Biochemist: The target is an anti-sigma factor antagonist from a Poribacteria bacterium, and the binder is a nanobody.

Target sequence: MQVNVRHKGNITILDIEGKVIGADALALKSIIDQQIEAANNEAEQEEKLNLILNMERVQMMDSSGLGVLVASYTTIRRNDGRVVLLNLGGNIRSLIVMAKLMTIFDCYNTEAEAIGHFL

Starting nanobody: QVQLQESGGGLVQAGGSLRLSCAASGSISSFDLLGWYRQAPGKEREFVAAITSSGTLKYRDSVKGRFTISRDNAKNTVYLQMNSLKPEDTAVYYCAAGRVSDSELFDYWGQGTQVTVSS

This is the structural model for those sequences.
Amino acid sequence: MQVNVRHKGNITILDIEGKVIGADALALKSIIDQQIEAANNEAEQEEKLNLILNMERVQMMDSSGLGVLVASYTTIRRNDGRVVLLNLGGNIRSLIVMAKLMTIFDCYNTEAEAIGHFL
Amino acid sequence: QVQLQESGGGLVQAGGSLRLSCAASGSISSFDLLGWYRQAPGKEREFVAAITSSGTLKYRDSVKGRFTISRDNAKNTVYLQMNSLKPEDTAVYYCAAGRVSDSELFDYWGQGTQVTVSS
């Protein structure tokens, strides 16, 4: 699994590639936790995390991966941040629907629409 | 290089209306985001409204229901209809455009047009 971190203004984008399973799910959680910590440590203390998880190149997820999404959502929301999903593939979308997570996450098919969520 | 030029600003009584226009020197259909920002003296520039390439509209909460963003691709023009104007709407209004490929949300800016709302 590889993750590229991008910034657009006050928005953080994680471009996730590969399989988010087992130990790689824990690695993804660690990367997300680093973004949460960075936002909380801003000197003004008014910075809220605005996170896009770009799923375009995610090939597979297991229950550990889905658990990381839920845990991260809960922690981000608790800190008045927001997280959205971008470019869900058909198999990953089906997993999220079956886990009843589509009512929790806002999902977008273009980066422009995902960015628009935070305007 | 696309250049943006605002017009339509001026002095108006509270409760009045103004329509701002933003003329682009080239095609606006190539942008992923089109928007309006404003800046009052001594304050940071703040988001007002945006329209995405798919047509999604976004507004600052304080202007929802009063302001309407629109675009005319044939005329390469972005509009901001401002109704029920309040003294706190007094600012320089800037037209902005951006692409998701750019490092900022908006990389193209007009020079601004003054809006003054008297009580």

How does the starting design sit?

Structural biologist: Structures and the effects of edits alike are inferred from computed predictions, not measured. Numbering runs sequentially along each chain, with no antibody scheme.

In CDR2, Thr52, Ser54 and Thr56 hydrogen-bond to Glu113 on a target helix, and Lys58 bonds to the backbone of target Gly116. Framework Phe47 rests against target Leu119. CDR3 spans the same helix and a strand carrying target Lys8.

Biochemist: Call the best design so far the parent. What does lysine in place of Thr56 do?

Structural biologist: Thr56 hydrogen-bonds to target Glu113. Predicted binding is reduced, and the mutant has no reliable pose. Despite lysine's complementary charge, a short hydroxyl probably meets that carboxylate better.

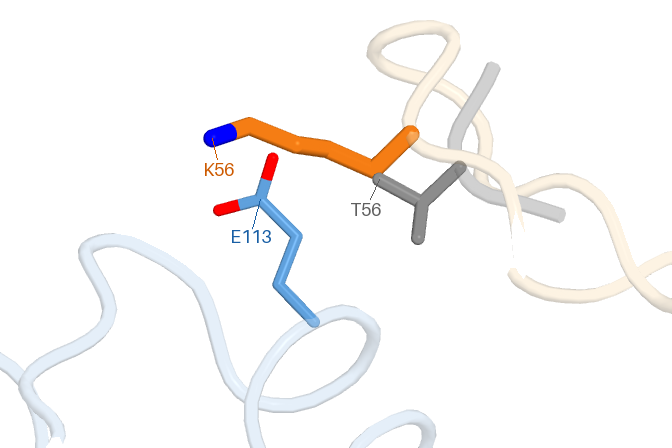
Lysine (orange) in place of Thr56 (gray), with target Glu113 (blue). Each close-up shows one of several predicted models, with close polar atoms joined by dashes; the description keeps to bonds found in a majority of the models.

Biochemist: And glutamate in place of Asp102?

Structural biologist: This CDR3 residue bonds to target Lys8 through its backbone. The calculation favors the mutant, which becomes the parent. The bond persists, while binder Leu105 loses contact with target Ile115, so the contacts don't explain the gain.

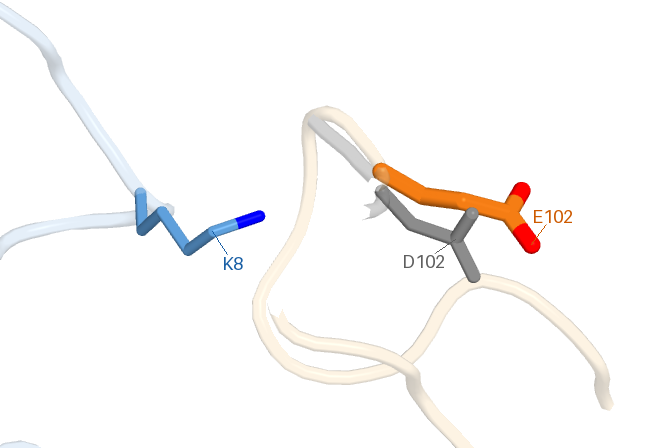
Glutamate in place of Asp102, with target Lys8.

Biochemist: Arginine in place of Leu105?

Structural biologist: Leu105, in CDR3, lies against target Lys8. Predicted affinity is far lower, with no dependable pose. A positive charge beside that lysine is probably unwelcome.

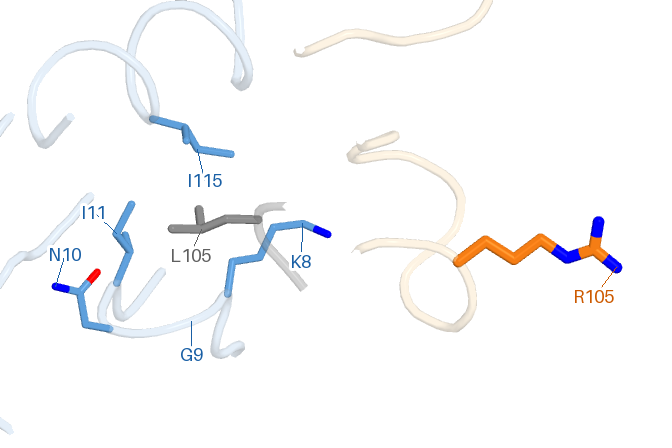
Arginine in place of Leu105, overlaid on the parent's pose, with target Lys8, Ile11 and Ile115.

Biochemist: What about serine in place of Arg99?

Structural biologist: Arg99, also in CDR3, only grazes target Lys8. The calculation disfavors serine and leaves its placement uncertain. So slight a contact offers little explanation.

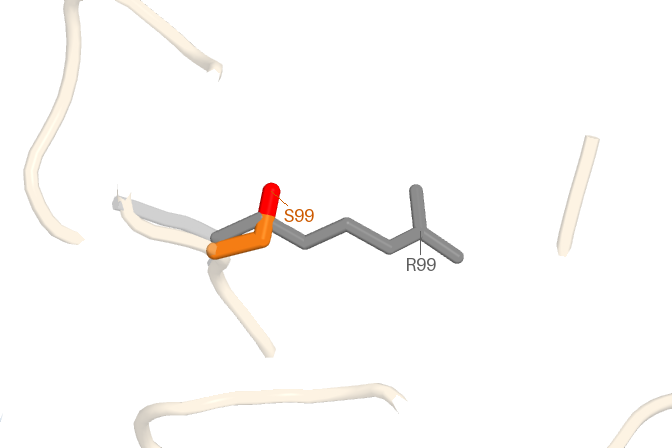
Serine in place of Arg99.

Biochemist: Glutamate in place of Asp32?

Structural biologist: Asp32, in CDR1, sits against target Ala112. By the model, this mutant is far less likely to bind, and no clear pose emerges. The charge is the same, so the extra length may fit poorly against the helix.

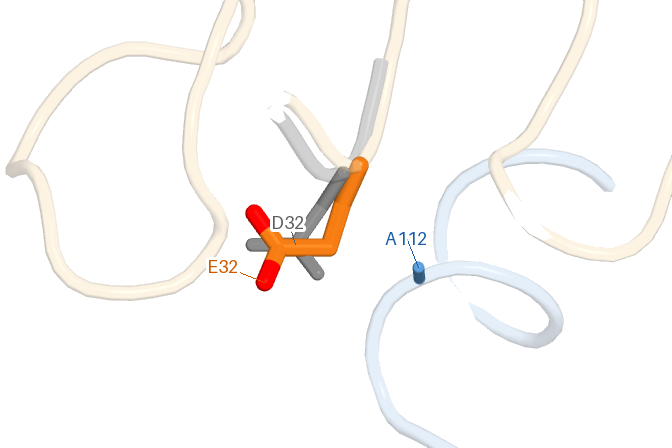
Glutamate in place of Asp32, with target Ala112.

Biochemist: How does asparagine in place of Val100 fare?

Structural biologist: This CDR3 valine nestles against target Glu111 and Ala112, and its backbone bonds to target Lys8. Predicted binding is greatly reduced, without a trustworthy pose. A polar amide may be a poor substitute for valine's nonpolar surface.

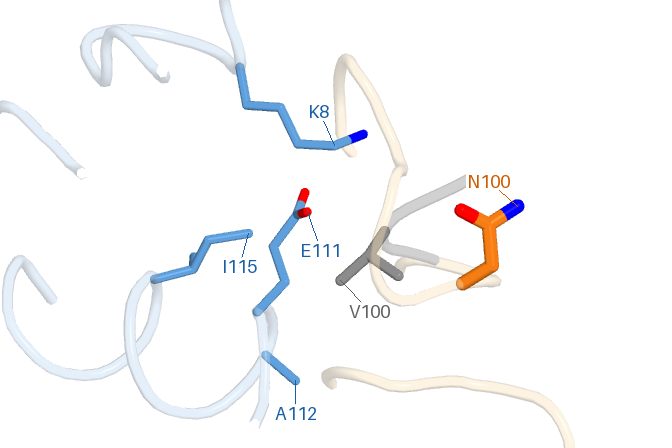
Asparagine in place of Val100, overlaid on the parent's pose, with target Lys8, Glu111 and Ala112.

Biochemist: And alanine in place of Val100?

Structural biologist: The same contacts are at stake. Alanine is strongly disfavored by the calculation, and its pose is unresolved. Being nonpolar seems insufficient without valine's size and shape.

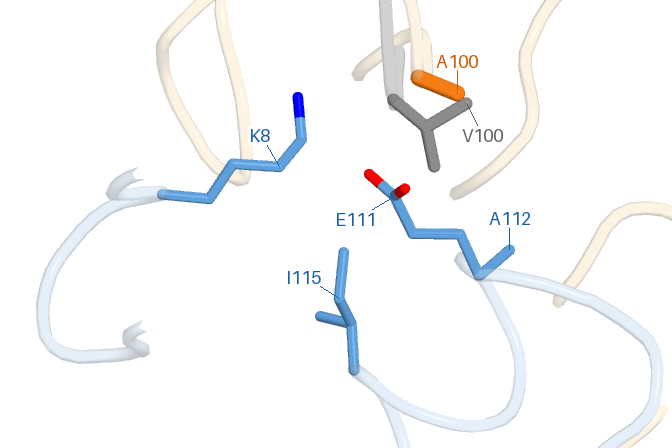
Alanine in place of Val100, with target Lys8, Glu111 and Ala112.

Biochemist: Phenylalanine in place of Lys58?

Structural biologist: Lys58 touches target Gly116 and Leu119 and bonds to the glycine's backbone. Predicted affinity is much lower, and the model cannot place the mutant confidently. A rigid ring cannot donate that bond and may crowd the helix.

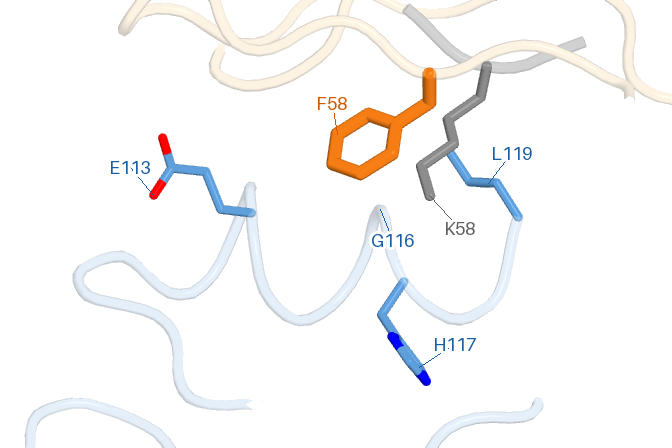
Phenylalanine in place of Lys58, with target Gly116, His117 and Leu119.

Biochemist: Tyrosine in place of Thr52?

Structural biologist: Thr52 lies against target Glu113 and hydrogen-bonds to it. The calculation heavily disfavors tyrosine and gives no firm pose. The ring is probably too large for this spot.

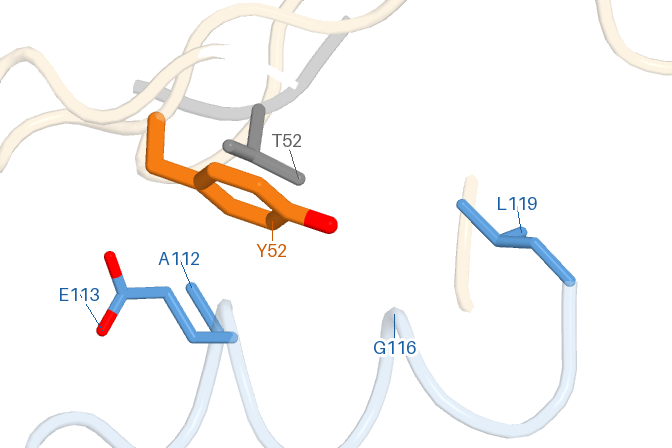
Tyrosine in place of Thr52, with target Ala112, Glu113 and Gly116.

Biochemist: What about isoleucine in place of Leu105?

Structural biologist: The parent's leucine rests on target Lys8. Predicted binding is improved, and this edit is carried forward. Ile105 keeps that contact and adds target Ile11 and Ile115, suggesting that its branching suits this hydrophobic patch. Binder Leu33 also meets target Ile115, and binder Phe106 meets target Leu119, although binder Lys58 loses its bond to Gly116 and its contact with Leu119 on the target.

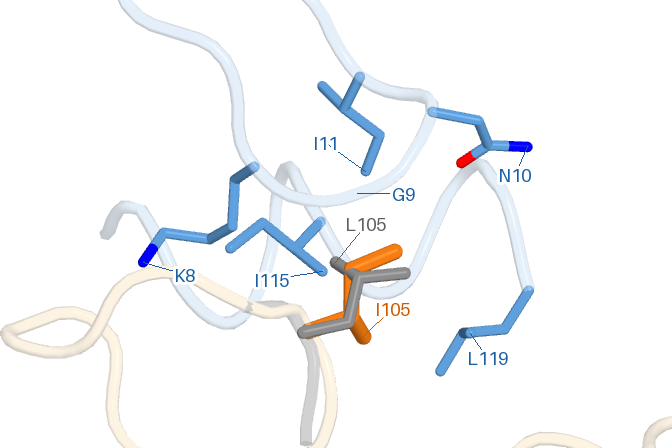
Isoleucine in place of Leu105, with target Lys8, Ile11 and Ile115.

Biochemist: Glutamine in place of Glu104?

Structural biologist: Glu104, in CDR3, just brushes target Lys8 and Gly9. Predicted affinity is far lower. Glutamine brushes the same residues, but the pose shifts: binder Thr52 loses its bond to target Glu113, and binder Lys58 comes away from target Gly116. The local contacts don't explain that shift.

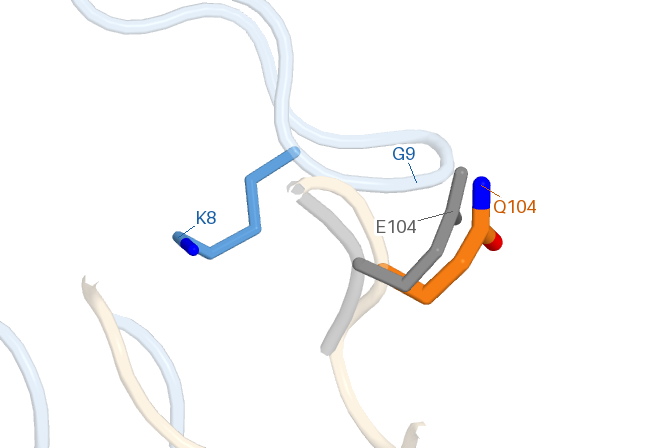
Glutamine in place of Glu104, with target Lys8 and Gly9.

Biochemist: Isoleucine in place of Thr52?

Structural biologist: In the parent, Thr52 still bonds to target Glu113. The mutant is more likely to bind, by the model, and becomes the parent. Ile52 gives up that bond but fits against target Ala112 and Glu113. Binder Ser54 gains packing against that glutamate and binder Lys58 regains its bond to target Gly116, while binder Leu33 eases off target Ile115. Isoleucine branches like threonine, so it may add nonpolar surface without tyrosine's bulk.

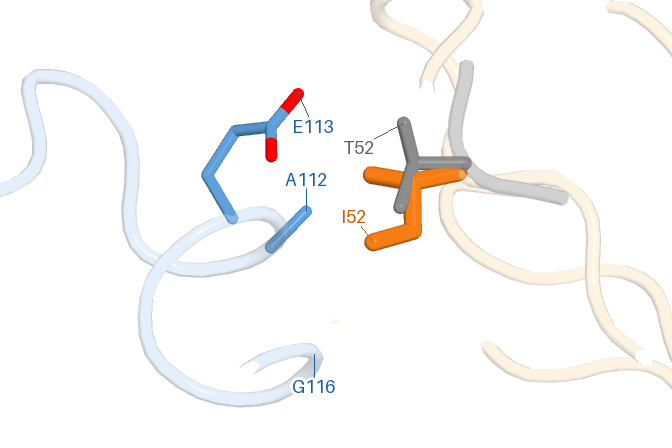
Isoleucine in place of Thr52, with target Ala112, Glu113 and Gly116.

Biochemist: And histidine in place of Ala50?

Structural biologist: Ala50, in CDR2, scarcely reaches target Leu119. Predicted binding is sharply reduced, and the pose is uncertain. There may be no room for a ring.

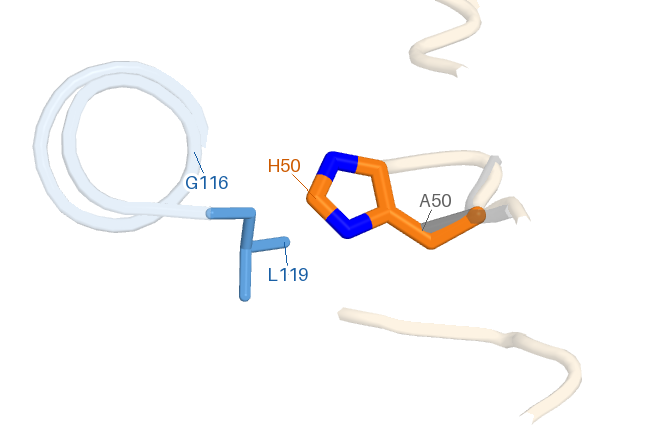
Histidine in place of Ala50, overlaid on the parent's pose, with target Gly116 and Leu119.

Biochemist: Glutamate in place of Ser101?

Structural biologist: Ser101, in CDR3, makes glancing contact with target Lys8. Predicted binding is essentially unchanged, so the parent stays. Glutamate's contact is equally faint, apparently too marginal for its charge to help.

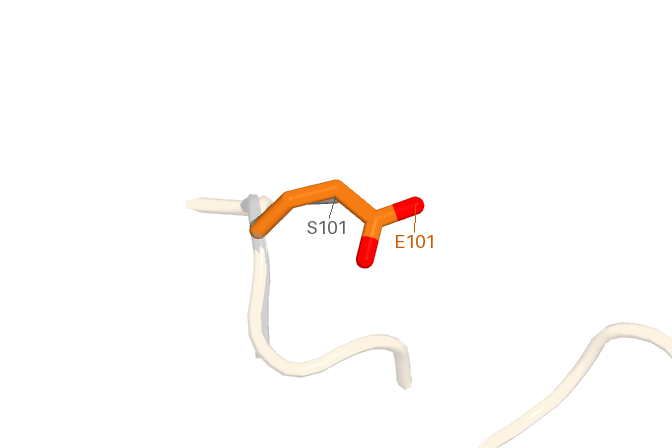
Glutamate in place of Ser101.

Biochemist: Phenylalanine in place of Leu33?

Structural biologist: Leu33, in CDR1, now only skims target Ile115 and Leu119. The model makes this mutant much less likely to bind and finds no convincing pose. The larger ring may disturb neighboring packing.

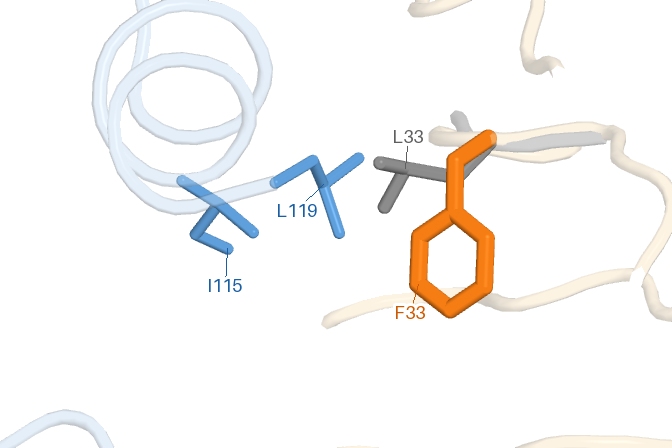
Phenylalanine in place of Leu33, overlaid on the parent's pose, with target Ile115 and Leu119.

Biochemist: What does serine in place of Glu104 do?

Structural biologist: Glu104 lightly touches target Lys8 and Gly9. Predicted affinity is about the same, and the edit isn't kept. Serine touches them just as lightly, suggesting that the negative charge is dispensable.

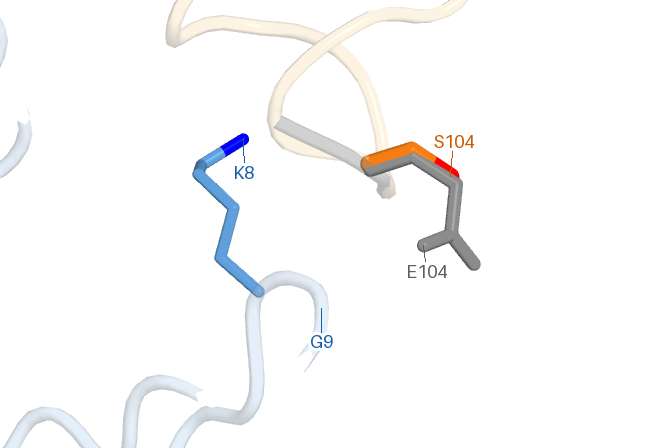
Serine in place of Glu104, with target Lys8 and Gly9.

Biochemist: Phenylalanine in place of Val100?

Structural biologist: Valine still bridges target Lys8, Glu111 and Ala112. The calculation strongly disfavors this mutant. Phe100 keeps the backbone bond and the Glu111 contact but loses Ala112, while binder Ser103 gains a backbone-to-backbone bond with target Gly9. Together with asparagine and alanine, this points to a site that closely fits valine.

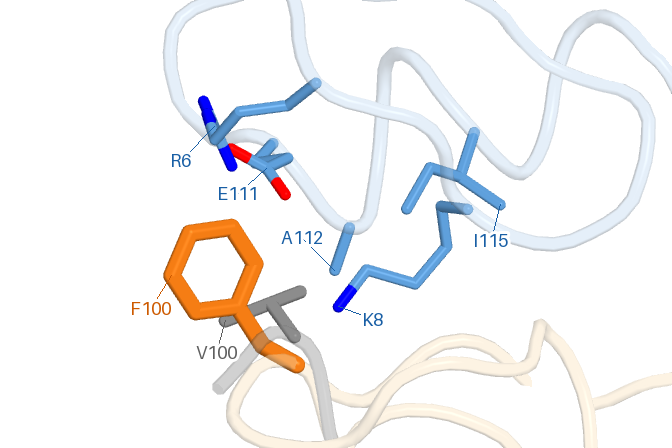
Phenylalanine in place of Val100, with target Lys8, Glu111 and Ala112.

Biochemist: Lysine in place of Glu104?

Structural biologist: The glutamate sits at the fringe of target Lys8 and Gly9. Predicted binding is about unchanged, and the parent stays. Lysine is equally peripheral. Since even charge reversal is tolerated, lost charge is unlikely to explain the glutamine result.

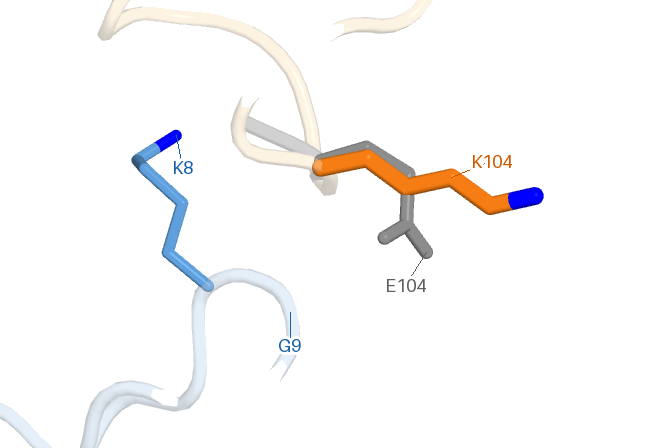
Lysine in place of Glu104, with target Lys8 and Gly9.

Biochemist: Which design ranks highest overall?

Structural biologist: The one with glutamate in place of Asp102, isoleucine in place of Leu105 and isoleucine in place of Thr52. Its predicted binding is much improved over the start, and its modelled interface is moderately confident.

Its sequence: QVQLQESGGGLVQAGGSLRLSCAASGSISSFDLLGWYRQAPGKEREFVAAIISSGTLKYRDSVKGRFTISRDNAKNTVYLQMNSLKPEDTAVYYCAAGRVSESEIFDYWGQGTQVTVSS

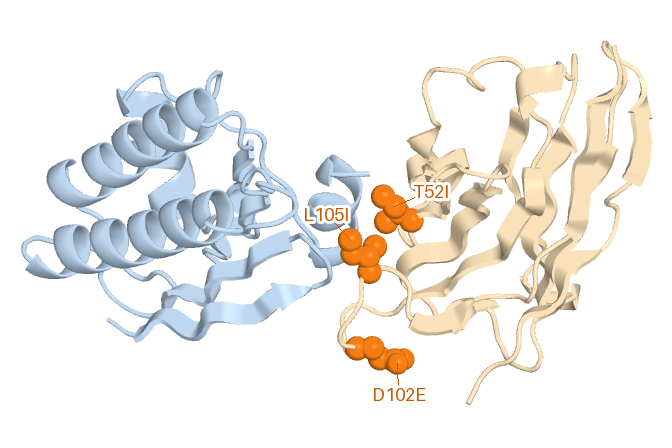
The final complex, with the target pale blue, the binder pale orange and the side chains that differ from the start as orange spheres.

Biochemist: What does this target want from a binder?

Structural biologist: The predictions favor branched, nonpolar side chains of moderate size: Ile52 against target Ala112 and Glu113, Val100 against target Glu111 and Ala112, and Ile105 against target Lys8, Ile11 and Ile115. Around them, the hydroxyl-bearing Ser54 and Thr56 bond to target Glu113, Lys58 bonds to the backbone of target Gly116, and Phe47 covers target Leu119. The backbones of binder positions 100 and 102 hold target Lys8, with glutamate preferred to aspartate at 102.

In the binder, the predictions disfavor the rings tried at 33, 50, 52, 58 and 100, positive charge at 56 or 105, and alanine or asparagine at 100. They also favor keeping Asp32 and Arg99. Positions 101 and 104 look more tolerant, apart from glutamine at 104, but no edit there improves predicted binding.